The target was an Fe/B12 periplasmic-binding domain-containing protein from Alphaproteobacteria, or possibly one domain of it: MPDATYVAFVPNGMSAKLRNVLQQEDTGAITWRERKVMFGSEFYFSGPPKLARATHAYVSQWVVGH

The starting binder was an antibody Fv: VH: QVQLVESGPGRVKPSQTLSLTCTVSGDSISSGEHTWNWIRQPAGKELEWIGRIYANGFTLYNPSLKSRVTISVDRSKNEFSLTLNSVTAADTAVYFCGRANGSKGLDYWGQGTLVTVSS VL: AIQMTQSPSTLSASVGDRVTITCRASQDVDDYVAWYQQKPGKAPKLLIYDATSLESGVPTRFSGSGSGTEFTLTISSLQPDDFASYYCQQDYDVPTFGRGTKVEIK

Predicted starting complex, target first:
Amino acid sequence: MPDATYVAFVPNGMSAKLRNVLQQEDTGAITWRERKVMFGSEFYFSGPPKLARATHAYVSQWVVGH
Amino acid sequence: QVQLVESGPGRVKPSQTLSLTCTVSGDSISSGEHTWNWIRQPAGKELEWIGRIYANGFTLYNPSLKSRVTISVDRSKNEFSLTLNSVTAADTAVYFCGRANGSKGLDYWGQGTLVTVSS
Amino acid sequence: AIQMTQSPSTLSASVGDRVTITCRASQDVDDYVAWYQQKPGKAPKLLIYDATSLESGVPTRFSGSGSGTEFTLTISSLQPDDFASYYCQQDYDVPTFGRGTKVEIK
Repeated sequence: MPDATYVAFVPNGMSAKLRNVLQQEDTGAITWRERKVMFGSEFYFSGPPKLARATHAYVSQWVVGH
Repeated sequence: QVQLVESGPGRVKPSQTLSLTCTVSGDSISSGEHTWNWIRQPAGKELEWIGRIYANGFTLYNPSLKSRVTISVDRSKNEFSLTLNSVTAADTAVYFCGRANGSKGLDYWGQGTLVTVSS
Repeated sequence: AIQMTQSPSTLSASVGDRVTITCRASQDVDDYVAWYQQKPGKAPKLLIYDATSLESGVPTRFSGSGSGTEFTLTISSLQPDDFASYYCQQDYDVPTFGRGTKVEIK
């Protein structure tokens, strides 16, 4: 399966926390990048489709829950 | 195959609310792979990005329209919608919905719908 | 907002010509630039993304170049289907489009 890329919007404040975690952790087969946008950032998660989708879902739930 | 189709009234009176719906087939708006966008092209030539909605429910709007615009989703119908309040003649345009693949541009567009703002 | 200054606004060309269209961004937009083709009464069609990457299904006579503030769309040998308007778009910040270049038959 080719890699898939998922995008989550993360508001300002929360984006800094996520960036710090991602910079310090071994993300395994997931690569990520951040693009600053109005009022937050877009985080892109790329890798094996199931893992990339799960990573996106986890981040999205974390963002919505706060 | 992915298809986007705009629907809504073709004419709106000044000061009223413009409402459009984009129906998506061949892809899920609940997928986190894409963003769902509204773009318009006024009677002039310049395309104007209106805003986008993400799978996690957040929206971003063009600052020039932010006070008047809302984008929302109906996941059960696989649709997303545009509401633009307090319209004037300057809002007369062809309105397009579009799918973006991250930052890679708008790879699928609806055919567009003309909305005319007139008395 | 980032302004995209597109030139020329109109270009007359013949089938077989090499056509070059330029966009200049008012600030550095990295490679977050797309190019679109639009025919009258139709939606724009994506040609190039990330400044240089050819969209699937787009003929190889189309190419993009540039980064930062200067970007170019090139049609190596103009075909009859290529008479259309072309738009650049940045997506570094609030997406904005150039005013378009109409490519007309000479």

Residues are numbered sequentially along each chain, not by an antibody convention. Nothing was measured in an assay; all structures and effects on binding are a model's predictions.

The site combined target strands, a helix and a loop bearing Met38. Heavy-chain Tyr54, Phe58 and Leu60 gathered around target Phe9, while heavy-chain Trp49, Leu60 and Pro63 and light-chain Val94 enclosed target Met38. Salt bridges joined heavy-chain Arg52 to target Glu42 and light-chain Asp91 to target Arg35. Each candidate was built on and compared with the baseline, the best design up to that point.

## Candidate 1

Heavy-chain Thr59→Ala was computed to be neutral and was not kept. Neither side chain made steady contact with the target from this CDR-H2 position, although both neighbors did.

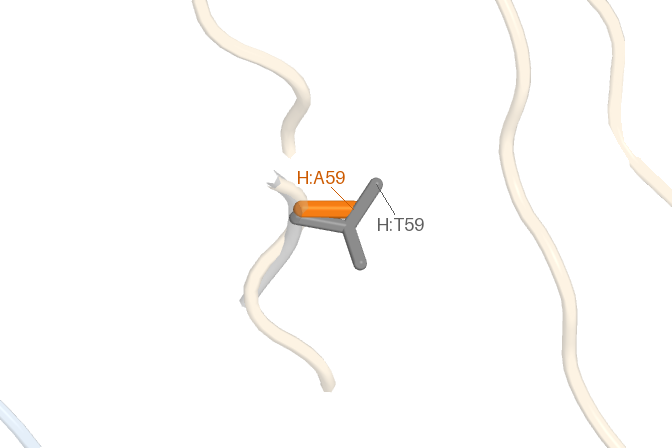
Heavy-chain Thr59→Ala, with the old side chain gray and the new orange; target residues, blue in close-ups, are too distant to appear here. The close-ups each come from a single predicted structure, whose polar contacts are dashed; the text follows the consensus of the predictions, so the two can differ.

## Candidate 2

Heavy-chain Gly32→Lys was computed to be strongly unfavorable. This CDR-H1 glycine formed a backbone-to-backbone hydrogen bond with target Val7. Lysine kept the bond and added packing against target Tyr6, Arg53 and His56. The added bulk, or a positive charge beside arginine, may have cost more than the packing returned.

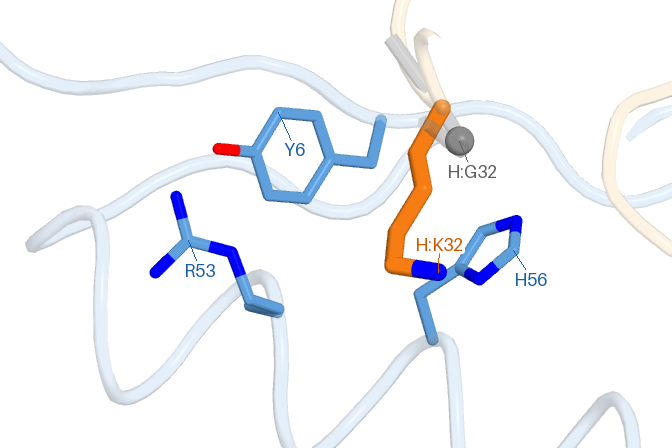
Heavy-chain Gly32→Lys beside target Tyr6, Arg53 and His56.

## Candidate 3

The combination heavy-chain Gly32→Ser + heavy-chain Leu60→Trp + light-chain Tyr32→Asp was computed to be highly unfavorable. The antibody could no longer be placed reliably. Tryptophan may have overfilled the leucine's space among target Phe9, Val37 and Met38, but no single edit could be blamed.

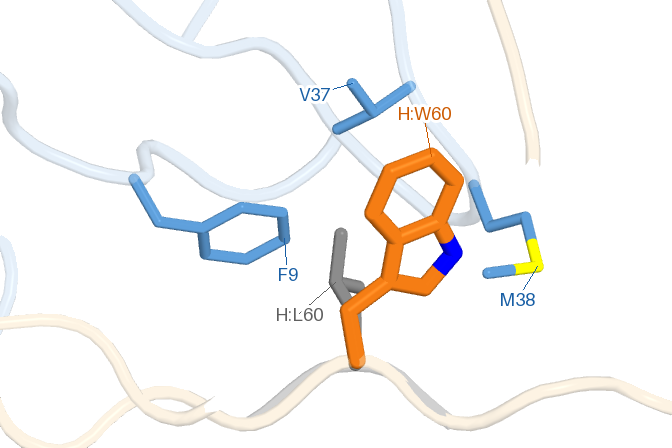
Heavy-chain Leu60→Trp, laid onto the baseline pose, with target Phe9, Val37 and Met38.

## Candidate 4

For heavy-chain Ala55→Ile + Leu60→Phe, the computed effect was strongly unfavorable. Isoleucine only grazed the target, much as alanine had. Phenylalanine retained target Phe9 but lost Val37 and Met38, the pose shifted, and heavy-chain Arg52 lost its salt bridge. A rigid ring may have fitted poorly at position 60, though the edits were not separated.

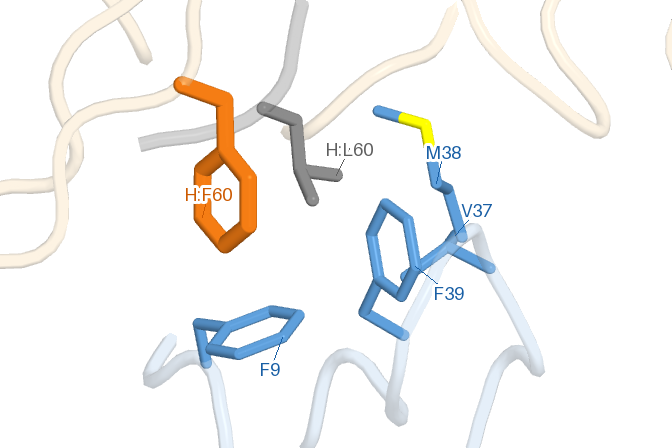
Heavy-chain Leu60→Phe near target Phe9, Val37, Met38 and Phe39.

## Candidate 5

In CDR-H3, heavy-chain Gly102→Asp was computed to be very unfavorable. Glycine had lightly touched target Tyr44, whereas the variant gave no dependable complex. The loop possibly needed glycine's small size or backbone freedom.

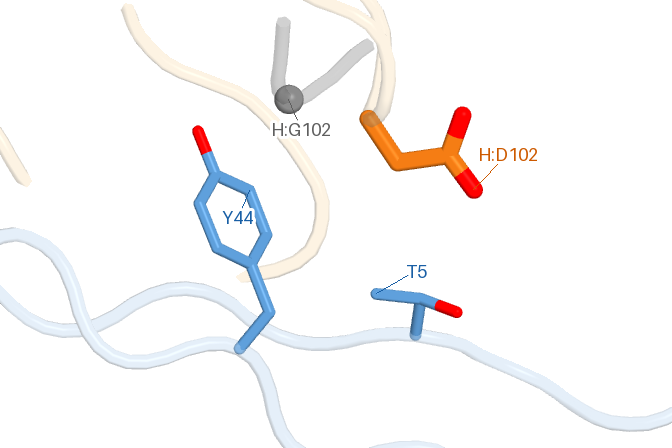
Heavy-chain Gly102→Asp with target Thr5 and Tyr44.

## Candidate 6

Light-chain Tyr32→Lys, in CDR-L1, was computed to be unfavorable. The tyrosine had rested against target Arg35. Lysine gave up that contact and approached target Arg33, probably exchanging useful aromatic packing for charge repulsion.

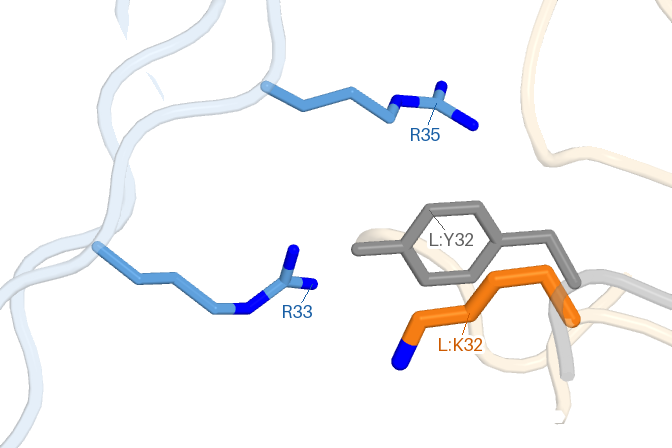
Light-chain Tyr32→Lys near target Arg33 and Arg35.

## Candidate 7

Together, heavy-chain Asn56→Tyr + light-chain Asp93→Phe were computed to be unfavorable. Tyrosine lay against target His56 and Ser60, and phenylalanine against target Val37 and Met38. However, the asparagine's hydrogen bond to the target Phe9 backbone disappeared, a loss that may have outweighed the new packing. Either edit could have been responsible.

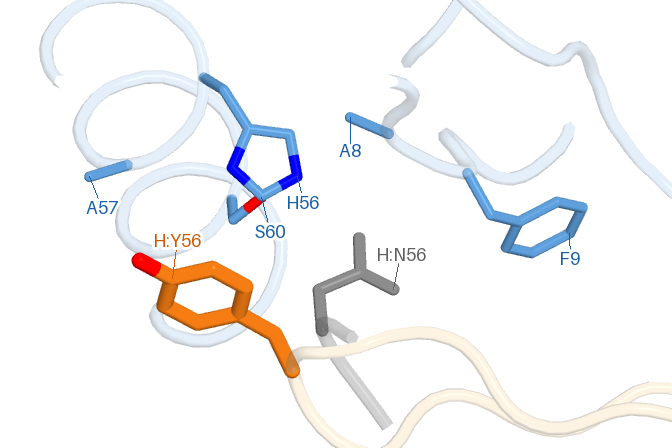
Heavy-chain Asn56→Tyr with target Phe9, His56 and Ser60.

## Candidate 8

Heavy-chain Leu60→Ile + Gly102→Leu was computed to be strongly unfavorable. One edit reshaped a side chain beside target Phe9, and the other added bulk near target Tyr44. Without a trustworthy pose, contacts could not distinguish their effects.

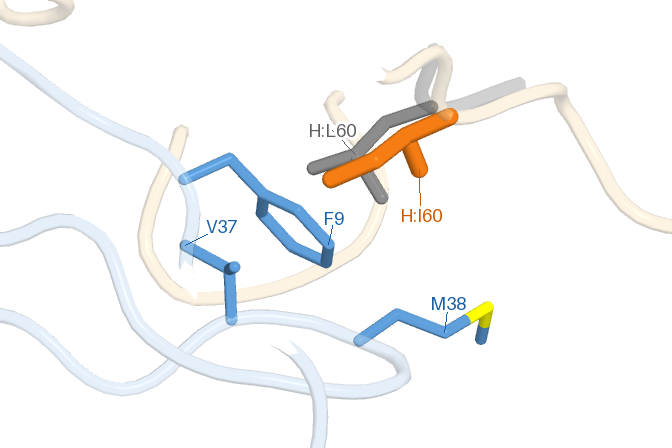
Heavy-chain Leu60→Ile with target Phe9, Val37 and Met38.

## Candidate 9

On its own, heavy-chain Gly102→Leu was also computed to be strongly unfavorable, again leaving the pose uncertain. This edit was therefore enough to account for the preceding result. Since charged and hydrophobic replacements fared alike, size or backbone geometry seemed more important here than polarity.

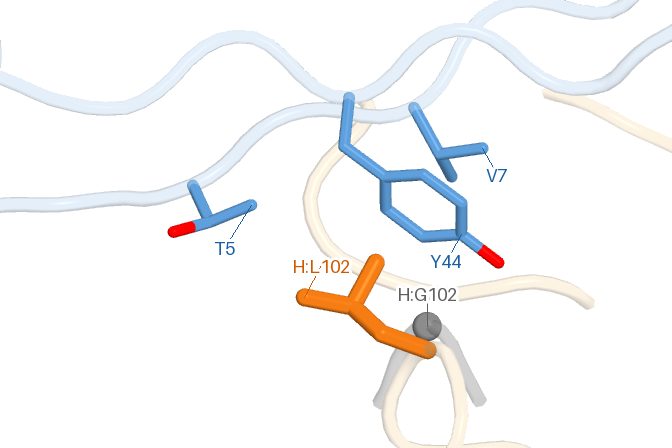
Heavy-chain Gly102→Leu near target Thr5, Val7 and Tyr44.

## Candidate 10

The CDR-L3 pair light-chain Asp91→Ile + Val94→Pro was computed to be favorable and became the baseline. Position 91 lost its salt bridge to target Arg35 but kept its backbone hydrogen bond to that residue. Proline touched target Met38 less than valine had, yet neighboring light-chain Asp93 now packed against Met38 and hydrogen-bonded to its backbone. Proline may have held the loop in a better shape, although neither edit was tested alone.

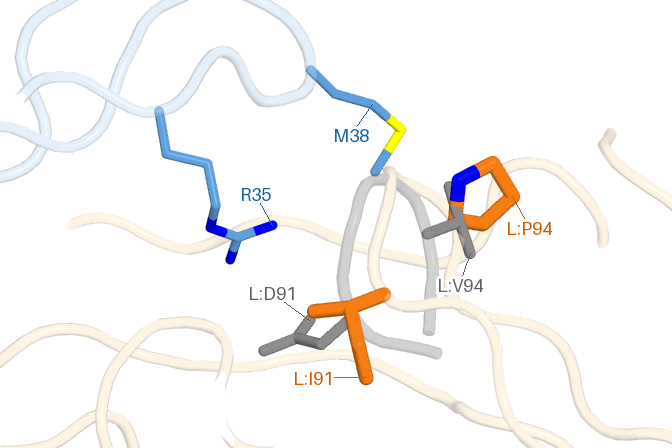
Light-chain Asp91→Ile + Val94→Pro with target Arg35 and Met38.

## Candidate 11

Heavy-chain Arg52→Val + light-chain Tyr32→Phe + light-chain Tyr92→Leu was computed to be highly unfavorable. Both new light-chain residues leaned on target Arg35, whereas neither tyrosine had a steady contact in this baseline. Valine, however, could not replace the arginine's salt bridge to target Glu42. That loss was a plausible cause, but was not isolated.

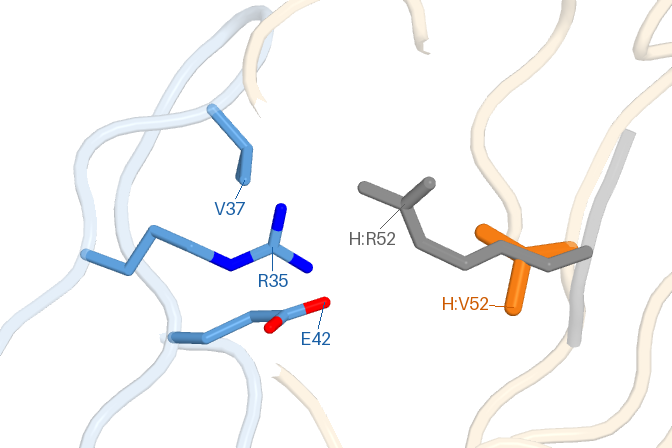
Heavy-chain Arg52→Val with target Arg35, Val37 and Glu42.

## Candidate 12

Heavy-chain Lys104→Arg made essentially no computed difference, so the baseline stood. Neither residue engaged the target steadily, although adjacent heavy-chain Ser103 gained packing against target Arg35.

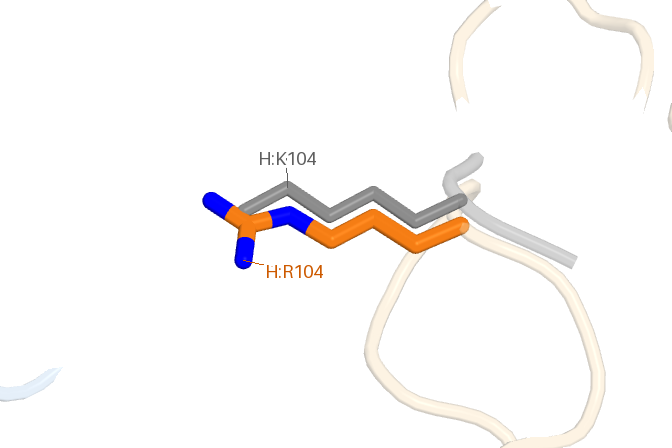
Heavy-chain Lys104→Arg, with no target residue near enough to draw.

## Candidate 13

Heavy-chain Leu60→Ile + light-chain Ile91→Thr + light-chain Tyr92→Ser was computed to be favorable, and all three edits were carried forward. The new isoleucine held target Phe9 and Met38 while releasing Val37. Threonine preserved the backbone hydrogen bond to target Arg35, which serine just brushed. Elsewhere, heavy-chain Ser103 settled against target Arg35 and light-chain Pro94 against target Met38. Smaller polar residues may have suited the arginine's surroundings, but the gain belonged to the set.

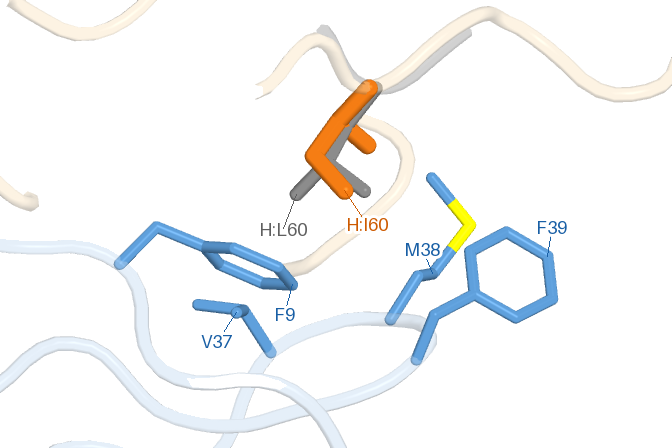
Heavy-chain Leu60→Ile among target Phe9, Val37, Met38 and Phe39.

## Candidate 14

With heavy-chain Arg52→Tyr + Ala55→Leu + Phe58→Met, the computed outcome was very unfavorable, and no reliable pose emerged. The edits removed both the charge paired with target Glu42 and the ring lying against target Phe9, Pro11 and Val63. Either loss, or the bulk at position 55, could have mattered.

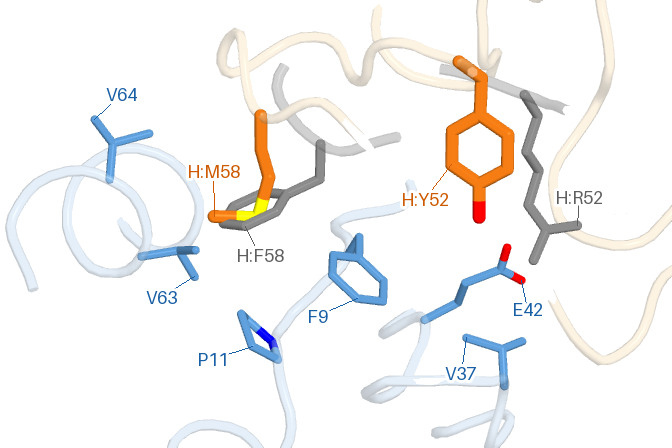
Heavy-chain Arg52→Tyr + Phe58→Met with target Phe9, Pro11, Glu42 and Val63.

## Candidate 15

Light-chain Ser92→Gln was computed to be neutral, and serine stayed. Both polar side chains only skimmed target Arg35, which suggested little to gain or lose from the exchange.

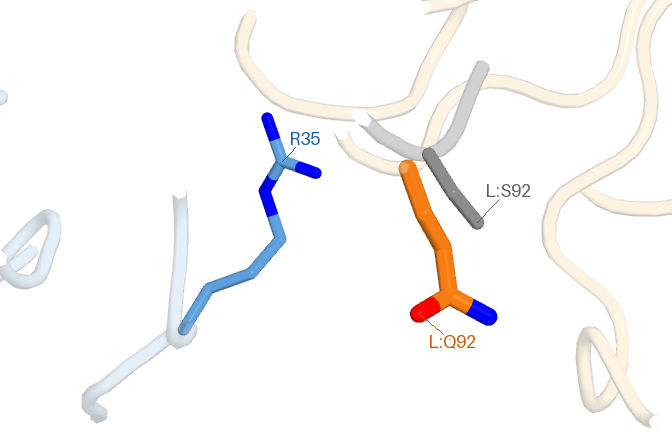
Light-chain Ser92→Gln beside target Arg35.

## Candidate 16

Tried on the current baseline, heavy-chain Lys104→Arg was computed to be favorable and was adopted. Unlike lysine, arginine packed against target Tyr44, despite nearing the positive charges of target Arg33 and Arg35. The heavy-chain Asn101 backbone gained a hydrogen bond to target Tyr44, and heavy-chain Ser103 gained hydrogen bonds to target Arg35 and Glu42. The same edit had been neutral in candidate 12, so the edits adopted in between may have allowed CDR-H3 to settle differently.

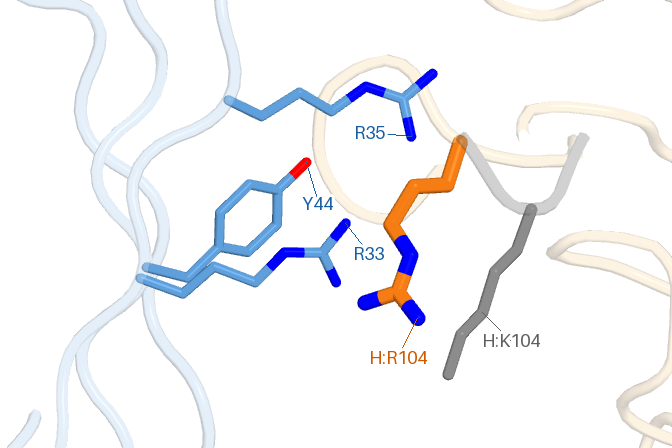
Heavy-chain Lys104→Arg with target Arg33, Arg35 and Tyr44.

## Candidate 17

Light-chain Pro94→Leu was computed to be strongly unfavorable. Leucine still contacted target Met38, but heavy-chain Trp49 and Ile60 no longer did, and heavy-chain Asn101 lost its bond to target Tyr44. Larger than proline or the original valine, leucine appeared to disturb the pocket shared by the two chains.

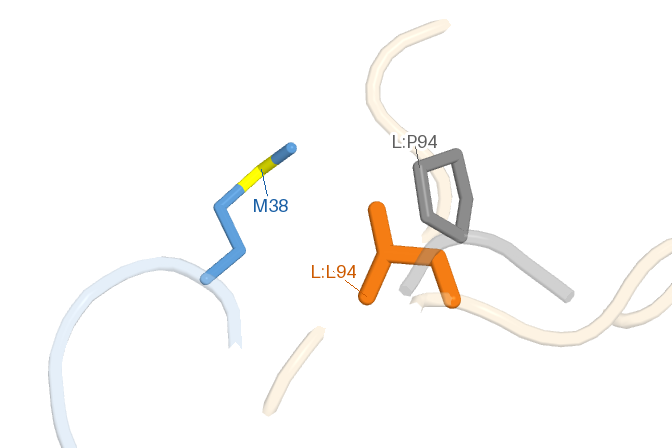
Light-chain Pro94→Leu beside target Met38.

## Candidate 18

For heavy-chain Gly32→Val, the computed result was highly unfavorable. Like lysine earlier, valine kept the bond to target Val7 and pressed against target Tyr6, Arg53 and His56. The recently gained CDR-H3 hydrogen bonds vanished. Because valine is uncharged, crowding or backbone strain explained the two results better than repulsion did.

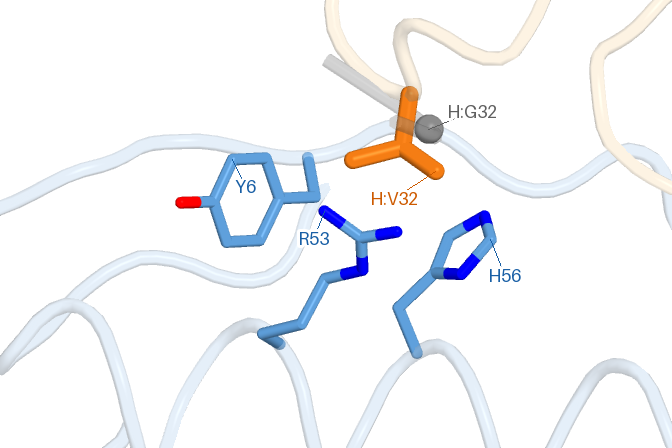
Heavy-chain Gly32→Val near target Tyr6, Arg53 and His56.

## The resulting design

Candidate 16 was the best overall, computed to be far more favorable than the start: VH: QVQLVESGPGRVKPSQTLSLTCTVSGDSISSGEHTWNWIRQPAGKELEWIGRIYANGFTIYNPSLKSRVTISVDRSKNEFSLTLNSVTAADTAVYFCGRANGSRGLDYWGQGTLVTVSS VL: AIQMTQSPSTLSASVGDRVTITCRASQDVDDYVAWYQQKPGKAPKLLIYDATSLESGVPTRFSGSGSGTEFTLTISSLQPDDFASYYCQQTSDPPTFGRGTKVEIK

It carried heavy-chain Leu60→Ile + Lys104→Arg and light-chain Asp91→Thr + Tyr92→Ser + Val94→Pro, and its interface was predicted with confidence.

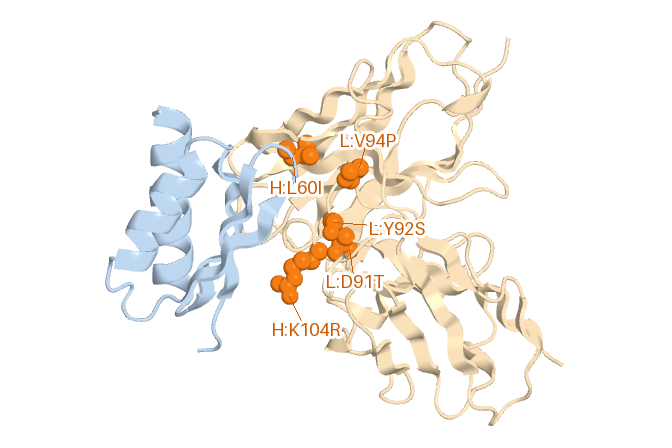
The whole final complex, with the target pale blue, the binder pale orange and side chains that differ from the start as orange spheres.

The predictions favored hydrophobic packing around target Phe9 and Met38. Aromatic heavy-chain Tyr54 and Phe58 covered the first, heavy-chain Trp49 and Pro63 with light-chain Asp93 and a compact Pro94 surrounded the second, and a branched aliphatic residue at heavy-chain position 60 bridged both.

Around this core, the favored designs kept heavy-chain Arg52 paired with target Glu42 and heavy-chain Asn56 bonded to the target backbone. The best also placed aromatic light-chain Tyr32 and polar residues at light-chain positions 91 and 92 near target Arg35, without needing a salt bridge there. In that setting, arginine at heavy-chain position 104 reached target Tyr44.

The predictions argued against replacing heavy-chain Gly32 or Gly102, and against lysine at light-chain position 32 or leucine at light-chain position 94. Less directly, combined edits warned against aromatics at heavy-chain position 60 and the loss of heavy-chain Arg52 or Asn56. Extra packing from a larger side chain was, by itself, a poor guide to predicted binding.